# Fitting a nanobody to a DUF1569 protein

The site on this DUF1569 domain-containing protein from Acidobacteriaceae posed a mixed chemical problem. Made mostly of loops, it set greasy side chains among lysines, arginines and exposed backbone. A binder had to cover the hydrophobic parts without leaving polar groups buried and unpaired.

Target sequence: MKSLASTDVLAETKNRLLAVRPDDRARWGKMSATQMVRHLDCACDVALGARAAKPVKGIPPPVMKWLALRSGVRWAKNIRTAPELERLIAERTDGEFDALVKSAAVKIESLTTTGSYAGSHPFFGTMTAADWMRWGYLHADHHLRQFGR

Starting nanobody: DVQLVESGGGLVQPGGSLRLSCAASGFTLSTYGMGWFRQAPGKEREFIGAILGKIGYTYYAISERGRFTISRDNSKNTLYLQMNSLRPEDTAVYYCAATRRLPIDVEDPDEYDYWGQGTLVTVSS

Here is the predicted structure of the unmutated complex.
Amino acid sequence: MKSLASTDVLAETKNRLLAVRPDDRARWGKMSATQMVRHLDCACDVALGARAAKPVKGIPPPVMKWLALRSGVRWAKNIRTAPELERLIAERTDGEFDALVKSAAVKIESLTTTGSYAGSHPFFGTMTAADWMRWGYLHADHHLRQFGR
Amino acid sequence: DVQLVESGGGLVQPGGSLRLSCAASGFTLSTYGMGWFRQAPGKEREFIGAILGKIGYTYYAISERGRFTISRDNSKNTLYLQMNSLRPEDTAVYYCAATRRLPIDVEDPDEYDYWGQGTLVTVSS
Repeated sequence: MKSLASTDVLAETKNRLLAVRPDDRARWGKMSATQMVRHLDCACDVALGARAAKPVKGIPPPVMKWLALRSGVRWAKNIRTAPELERLIAERTDGEFDALVKSAAVKIESLTTTGSYAGSHPFFGTMTAADWMRWGYLHADHHLRQFGR
Repeated sequence: DVQLVESGGGLVQPGGSLRLSCAASGFTLSTYGMGWFRQAPGKEREFIGAILGKIGYTYYAISERGRFTISRDNSKNTLYLQMNSLRPEDTAVYYCAATRRLPIDVEDPDEYDYWGQGTLVTVSS
């Protein structure tokens, strides 16, 4: 199973992200390419412990974690983002798109070198470093596929 | 083409029982998730419960605990909702939904790709 813990998988994932263009179109959902890149950036902040995210009511977290990270079933296309992150993603920035993409790529790589992960995920509960690097791949892959990358 | 067709709705007295069916067609593979939702007049669509994966892991909204049971016949791609101890507050259009993907927020209707047209359940004396 692919994970950012693999040097080859990390390199591949970063290369796919760096290829995203601002006029790329979503194959599903309503996000622009810029909003998708900001979403990846914000989600990495949650994983790195730089941004809080509240637990979401649902299936017991250990069961959901196994299903999402280990079962091999693809994630639903229209997963709702936490409301506080939706506001941040919707906010306009004046920064260049290329700078935003490079920043997100740096944060994705940081998931493999950080000593300070968030303790839990809103749906999956307690997360180990290995869980976060598996999540990091799956989350990036999901949105890159959303944009044809 | 995937189609979902609900049936079994109707008029029932308070305290009564009703079994809804949802026949799926256009699938050649087992679904990864199926669920039941309902929508009362003037209200948002409300999650009832879902059945996930080949093992049939079931999850119910806490408000429906103990009265409703979801089951599935994989050989017929048919989902069932057994409703007991019905109350006037259960009056709604009942929808079945399905997805070939894992719903992460299982209660969010946007995570389900396929929807039936619904079947009306009226609980009234």

All structures and binding effects here were computed, not measured. Numbering runs sequentially along each chain rather than by an antibody convention. Each mutant was made from the working design, the best nanobody up to that point.

## Glycine 33 to proline, leucine 52 to lysine, threonine 99 to serine, glutamate 111 to aspartate

Predicted binding under these changes was severely impaired, and the mutant could not be placed reliably. The binder's Glu111 had rested on target Ala76 and Ile79, while its Leu52 had grazed target Ile59. A shorter acid or a charge beside isoleucine may have hurt.

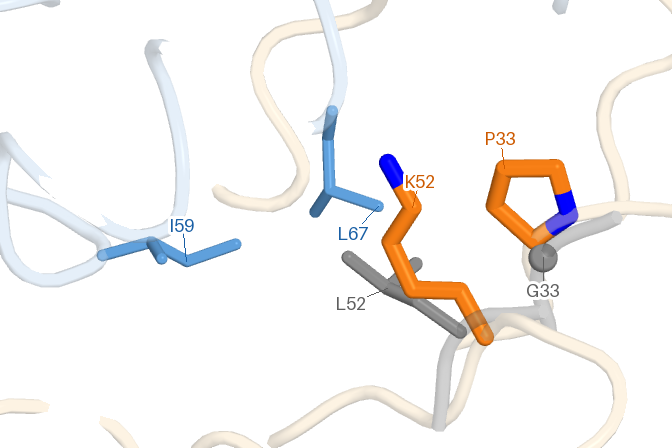
Leucine 52 to lysine and glycine 33 to proline are overlaid on the earlier pose, with old side chains gray, new ones orange, and target Ile59 and Leu67 blue. Only one of the repeated predictions is pictured each time, with dashes for its possible hydrogen bonds; some don't hold up in repeat predictions, and the text doesn't count them.

## Tyrosine 32 to phenylalanine, arginine 101 to asparagine, proline 103 to phenylalanine, glutamate 111 to aspartate

With these changes introduced, modelled affinity fell steeply, and no convincing complex emerged. The binder's Tyr32 had touched target Val73, and its Arg101 had lain along target Arg74 through Lys77. Replacing proline may also have loosened CDR3, the third binding loop.

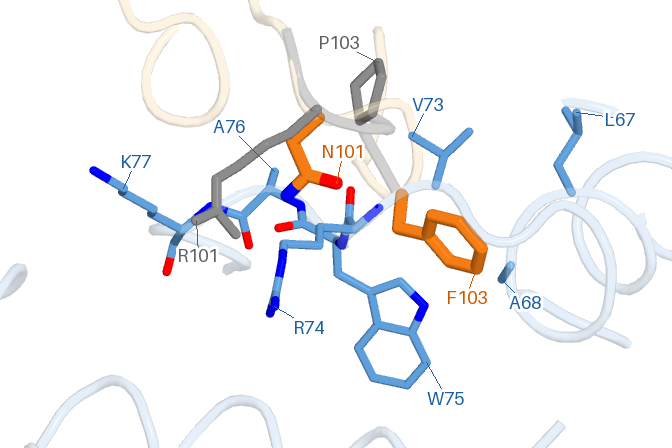
Arginine 101 to asparagine and proline 103 to phenylalanine are overlaid near target Val73 through Lys77.

## Isoleucine 55 to tryptophan, arginine 100 to proline, leucine 102 to isoleucine, aspartate 108 to glutamate

The computed interaction benefited, and this mutant became the working design. The binder's Ile55 had made no lasting contact, but Trp55 lay against target Trp66, Leu67, Ser71 and Val73, a largely hydrophobic patch suited to a broad ring.

Binder Pro100 brushed target Val73. Its neighbour Ile102 lost target Ala68 but kept Leu67, Val73 and the backbone hydrogen bonds to Arg74 and Ala76. The longer binder Glu108 retained the salt bridge to target Arg80 and added packing against it. Tryptophan was a plausible contributor, but no change was tested alone.

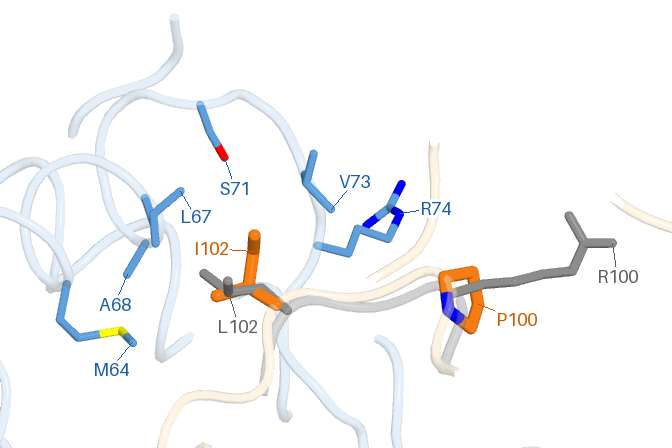
Leucine 102 to isoleucine and arginine 100 to proline appear with target Leu67, Ala68, Val73 and Arg74.

## Isoleucine 104 to tyrosine, valine 106 to threonine, aspartate 110 to glutamate, glutamate 111 to tyrosine

Binding was predicted to be badly impaired, with no dependable arrangement. The binder's Ile104 had nestled among target Trp75, Ile79, Phe123 and Phe124, and its Val106 against target Ile59. Added bulk and hydroxyl groups may have suited those oily surfaces poorly.

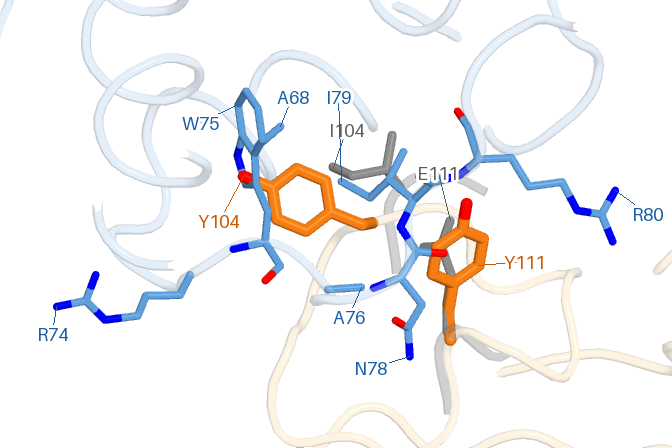
Isoleucine 104 to tyrosine and glutamate 111 to tyrosine are overlaid near target Trp75, Ala76, Ile79 and Arg80.

## Isoleucine 102 to arginine, isoleucine 104 to arginine, valine 106 to lysine, glutamate 111 to tyrosine

With this set introduced, expected affinity fell sharply, and the binder's position became uncertain. Its hydrophobic residues facing target Leu67, Trp75 and Ile59 all became positively charged, probably a costly exchange at an already basic site.

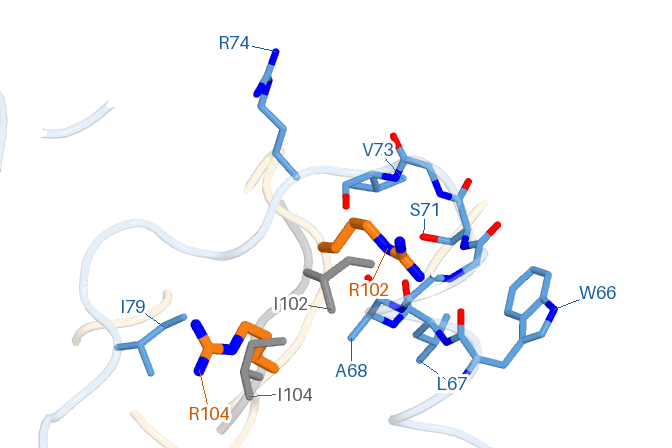
Isoleucine 102 to arginine and isoleucine 104 to arginine are overlaid near target Trp66 through Arg74 and Ile79.

## Tryptophan 55 to tyrosine, arginine 101 to glutamate, isoleucine 104 to valine, glutamate 108 to glutamine

The modelled interaction suffered greatly, leaving no trustworthy complex. The binder's side chains at 55 and 104 shrank, and neutral glutamine could not sustain the salt bridge to target Arg80. These losses may have outweighed any benefit from an acid near target Lys77.

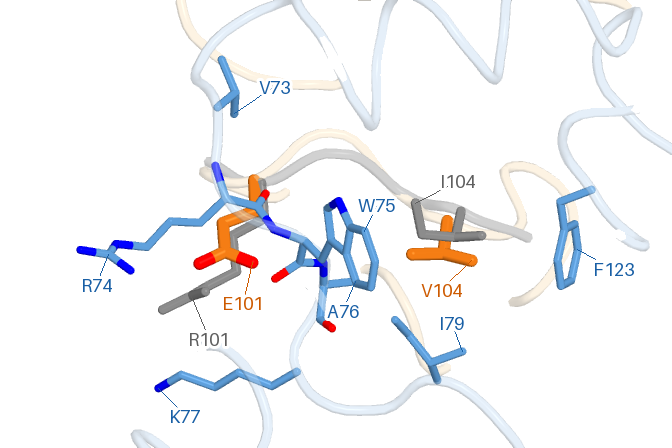
Isoleucine 104 to valine and arginine 101 to glutamate are overlaid near target Trp75, Lys77, Ile79 and Phe123.

## Leucine 52 to valine, proline 100 to methionine, proline 103 to methionine, valine 106 to phenylalanine

Computed binding under these changes was strongly impaired, and no clear placement emerged. Both binder prolines had touched the target only lightly, so their value may have lain in shaping the loop. Phenylalanine could also have crowded target Ile59.

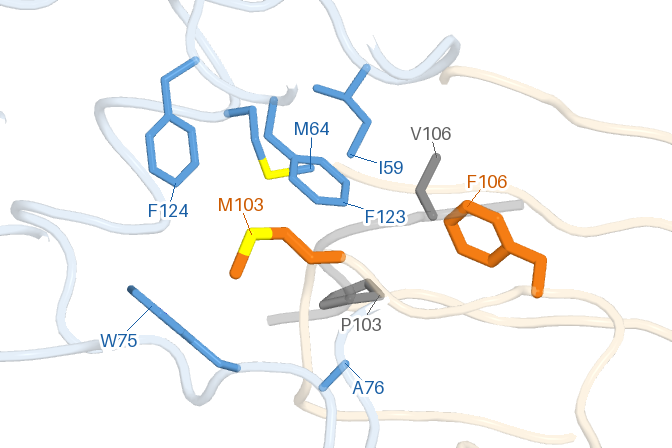
Proline 103 to methionine and valine 106 to phenylalanine appear with target Ile59, Met64, Trp75 and Phe123.

## Arginine 101 to glycine

With glycine introduced, predicted affinity rose, and the change joined the working design. The binder's Arg101 had packed along target Arg74 through Lys77 and hydrogen-bonded to the Trp75 backbone, but its charge sat close to that of Lys77. Glycine only skimmed the surface. Meanwhile, binder Glu111 left target Ala76 and gained a hydrogen bond to the Arg80 backbone. Relief of repulsion, extra backbone freedom or both may have repaid the lost contacts.

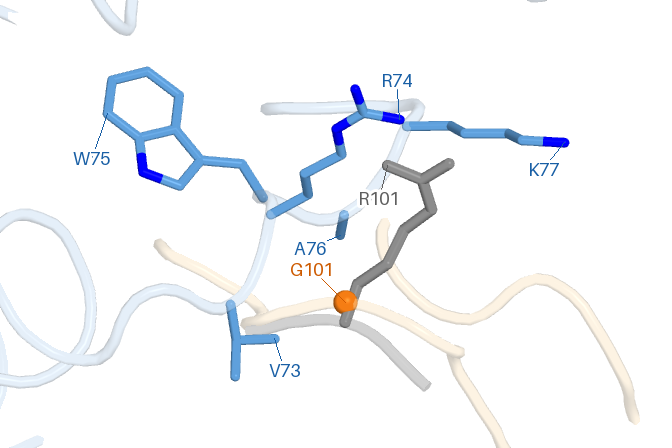
Arginine 101 to glycine appears with target Val73 through Lys77.

## Leucine 52 to tryptophan, tyrosine 59 to methionine, glycine 101 to leucine, aspartate 113 to tryptophan

The predicted interaction suffered heavily, with no reliable fit. The binder's Tyr59 had covered target Gly58, Ile59 and Pro60 and hydrogen-bonded to the Gly58 backbone. Methionine lacked its ring and hydroxyl, while the other changes added bulk that may not have fitted.

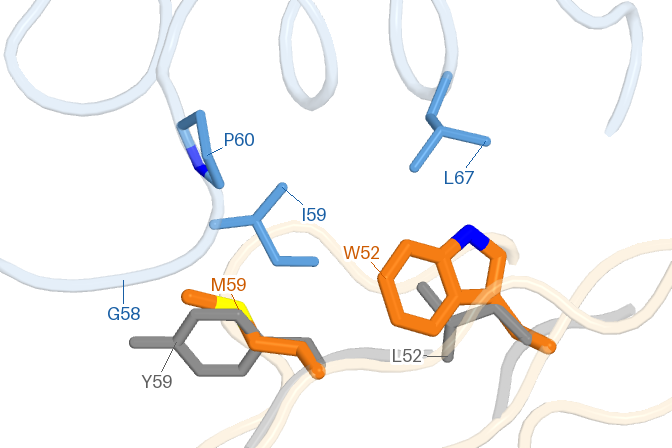
Tyrosine 59 to methionine and leucine 52 to tryptophan are overlaid near target Gly58, Ile59, Pro60 and Leu67.

## Leucine 52 to isoleucine, threonine 99 to proline, glycine 101 to isoleucine, glutamate 107 to arginine

Modelled binding was severely impaired, and the complex became uncertain. The replaced residues had made only glancing contacts, which did not explain the loss. Proline and a branched residue in place of glycine might have distorted CDR3.

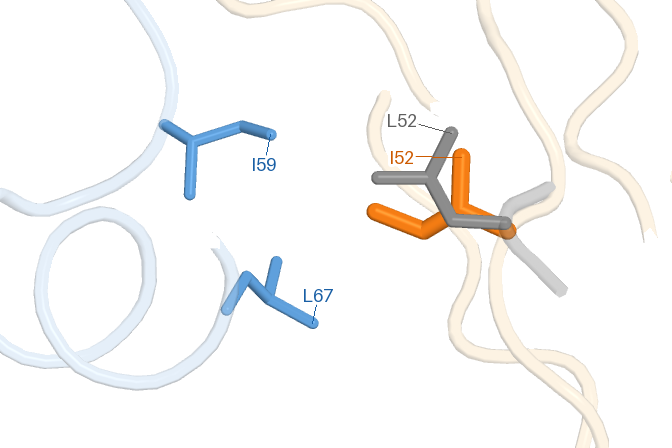
Leucine 52 to isoleucine is overlaid near target Ile59 and Leu67.

## Aspartate 105 to glutamate

With glutamate introduced, computed affinity fell. The binder's Asp105, which by now lacked its original salt bridge to target Arg80, leaned on target Phe123, as did its replacement. Elsewhere, binder Tyr59 and Glu111 lost their hydrogen bonds to the target backbone, and Tyr59 parted from target Pro60. The longer side chain may have shifted the whole fit.

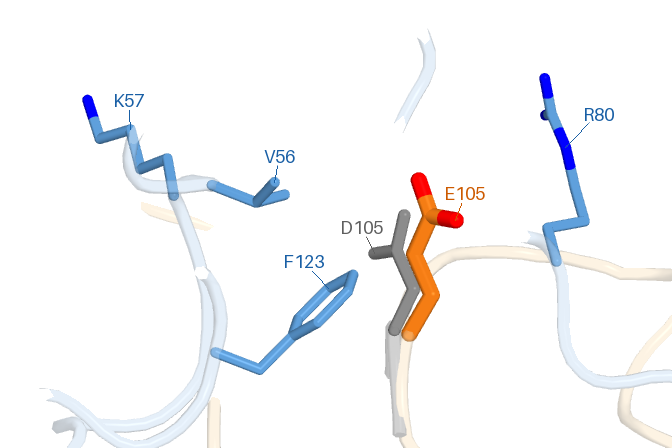
Aspartate 105 to glutamate appears with target Val56, Lys57, Arg80 and Phe123.

## Proline 103 to valine

The interaction with the valine mutant was predicted to suffer greatly, and no credible placement remained. The binder's Pro103 had merely brushed target Met64 and Ala76, suggesting that its ring mattered by positioning the neighbouring binder residues Ile102 and Ile104.

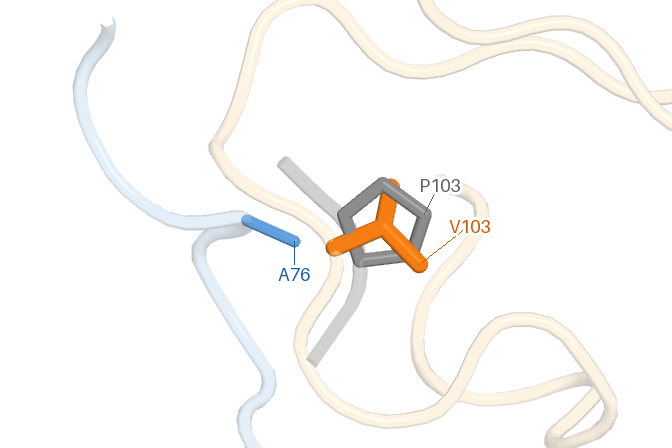
Proline 103 to valine is overlaid near target Ala76.

## Aspartate 105 to tyrosine

Expected binding under this change was impaired. Tyrosine kept the contact with target Phe123 and reached Val56 and Arg80 too. However, binder Tyr59 lost target Pro60, and binder Ile104 lost target Phe124. The new contacts apparently came at the expense of more useful ones.

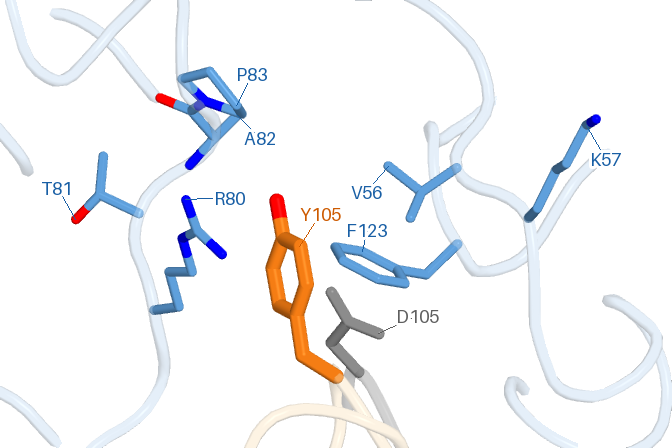
Aspartate 105 to tyrosine appears with target Val56, Arg80 and Phe123.

## Glutamate 107 to tyrosine

With tyrosine introduced here, modelled affinity fell steeply, and the binder had no well-defined position. Its Glu107 had only grazed target Lys57, too little to explain the result, though longer-range attraction to this basic site may have mattered.

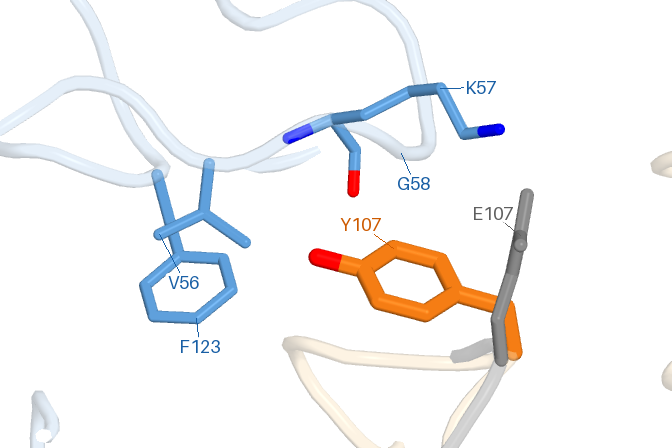
Glutamate 107 to tyrosine is overlaid near target Val56, Lys57, Gly58 and Phe123.

## Threonine 99 to tyrosine

The computed interaction with this mutant suffered badly, yielding no dependable complex. The binder's Thr99 had scarcely reached target Ala76, so lost contact was an unlikely cause. A large ring may not have fitted at the base of CDR3.

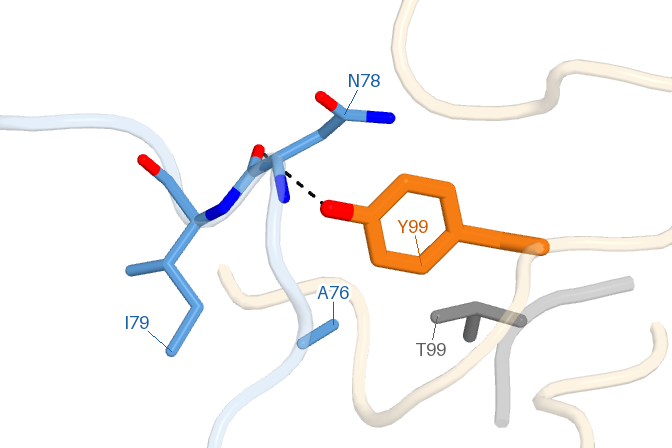
Threonine 99 to tyrosine is overlaid near target Ala76, Asn78 and Ile79.

## The resulting design and the target's preferences

The best design, predicted to bind far better than the start, carried isoleucine 55 to tryptophan, arginine 100 to proline, arginine 101 to glycine, leucine 102 to isoleucine and aspartate 108 to glutamate.

Final sequence: DVQLVESGGGLVQPGGSLRLSCAASGFTLSTYGMGWFRQAPGKEREFIGAILGKWGYTYYAISERGRFTISRDNSKNTLYLQMNSLRPEDTAVYYCAATPGIPIDVEEPDEYDYWGQGTLVTVSS

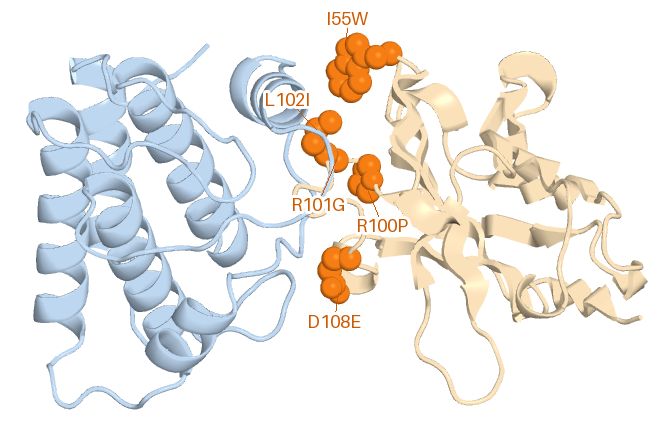
The final complex shows the target in pale blue and the binder in pale orange, with changed side chains as orange spheres.

The predictions favored aromatic residues in the binder's second loop: Trp55 on the target patch around Trp66 and Leu67, and binder Tyr57 and Tyr59 around target Ile59. In CDR3, they favored branched hydrophobic side chains at 102, 104 and 106, with the backbone at 102 paired to target Arg74 and Ala76. Acids completed the fit, with binder Glu108 and Glu111 engaging target Arg80, a short aspartate at binder position 105 and glutamate at 107.

They also favored glycine over arginine at binder position 101, and keeping Pro103 despite its light contact. They argued against larger side chains at 99 and 105 and, on the weaker evidence of combined changes, against putting charges or hydroxyl groups in place of the hydrophobic CDR3 contacts.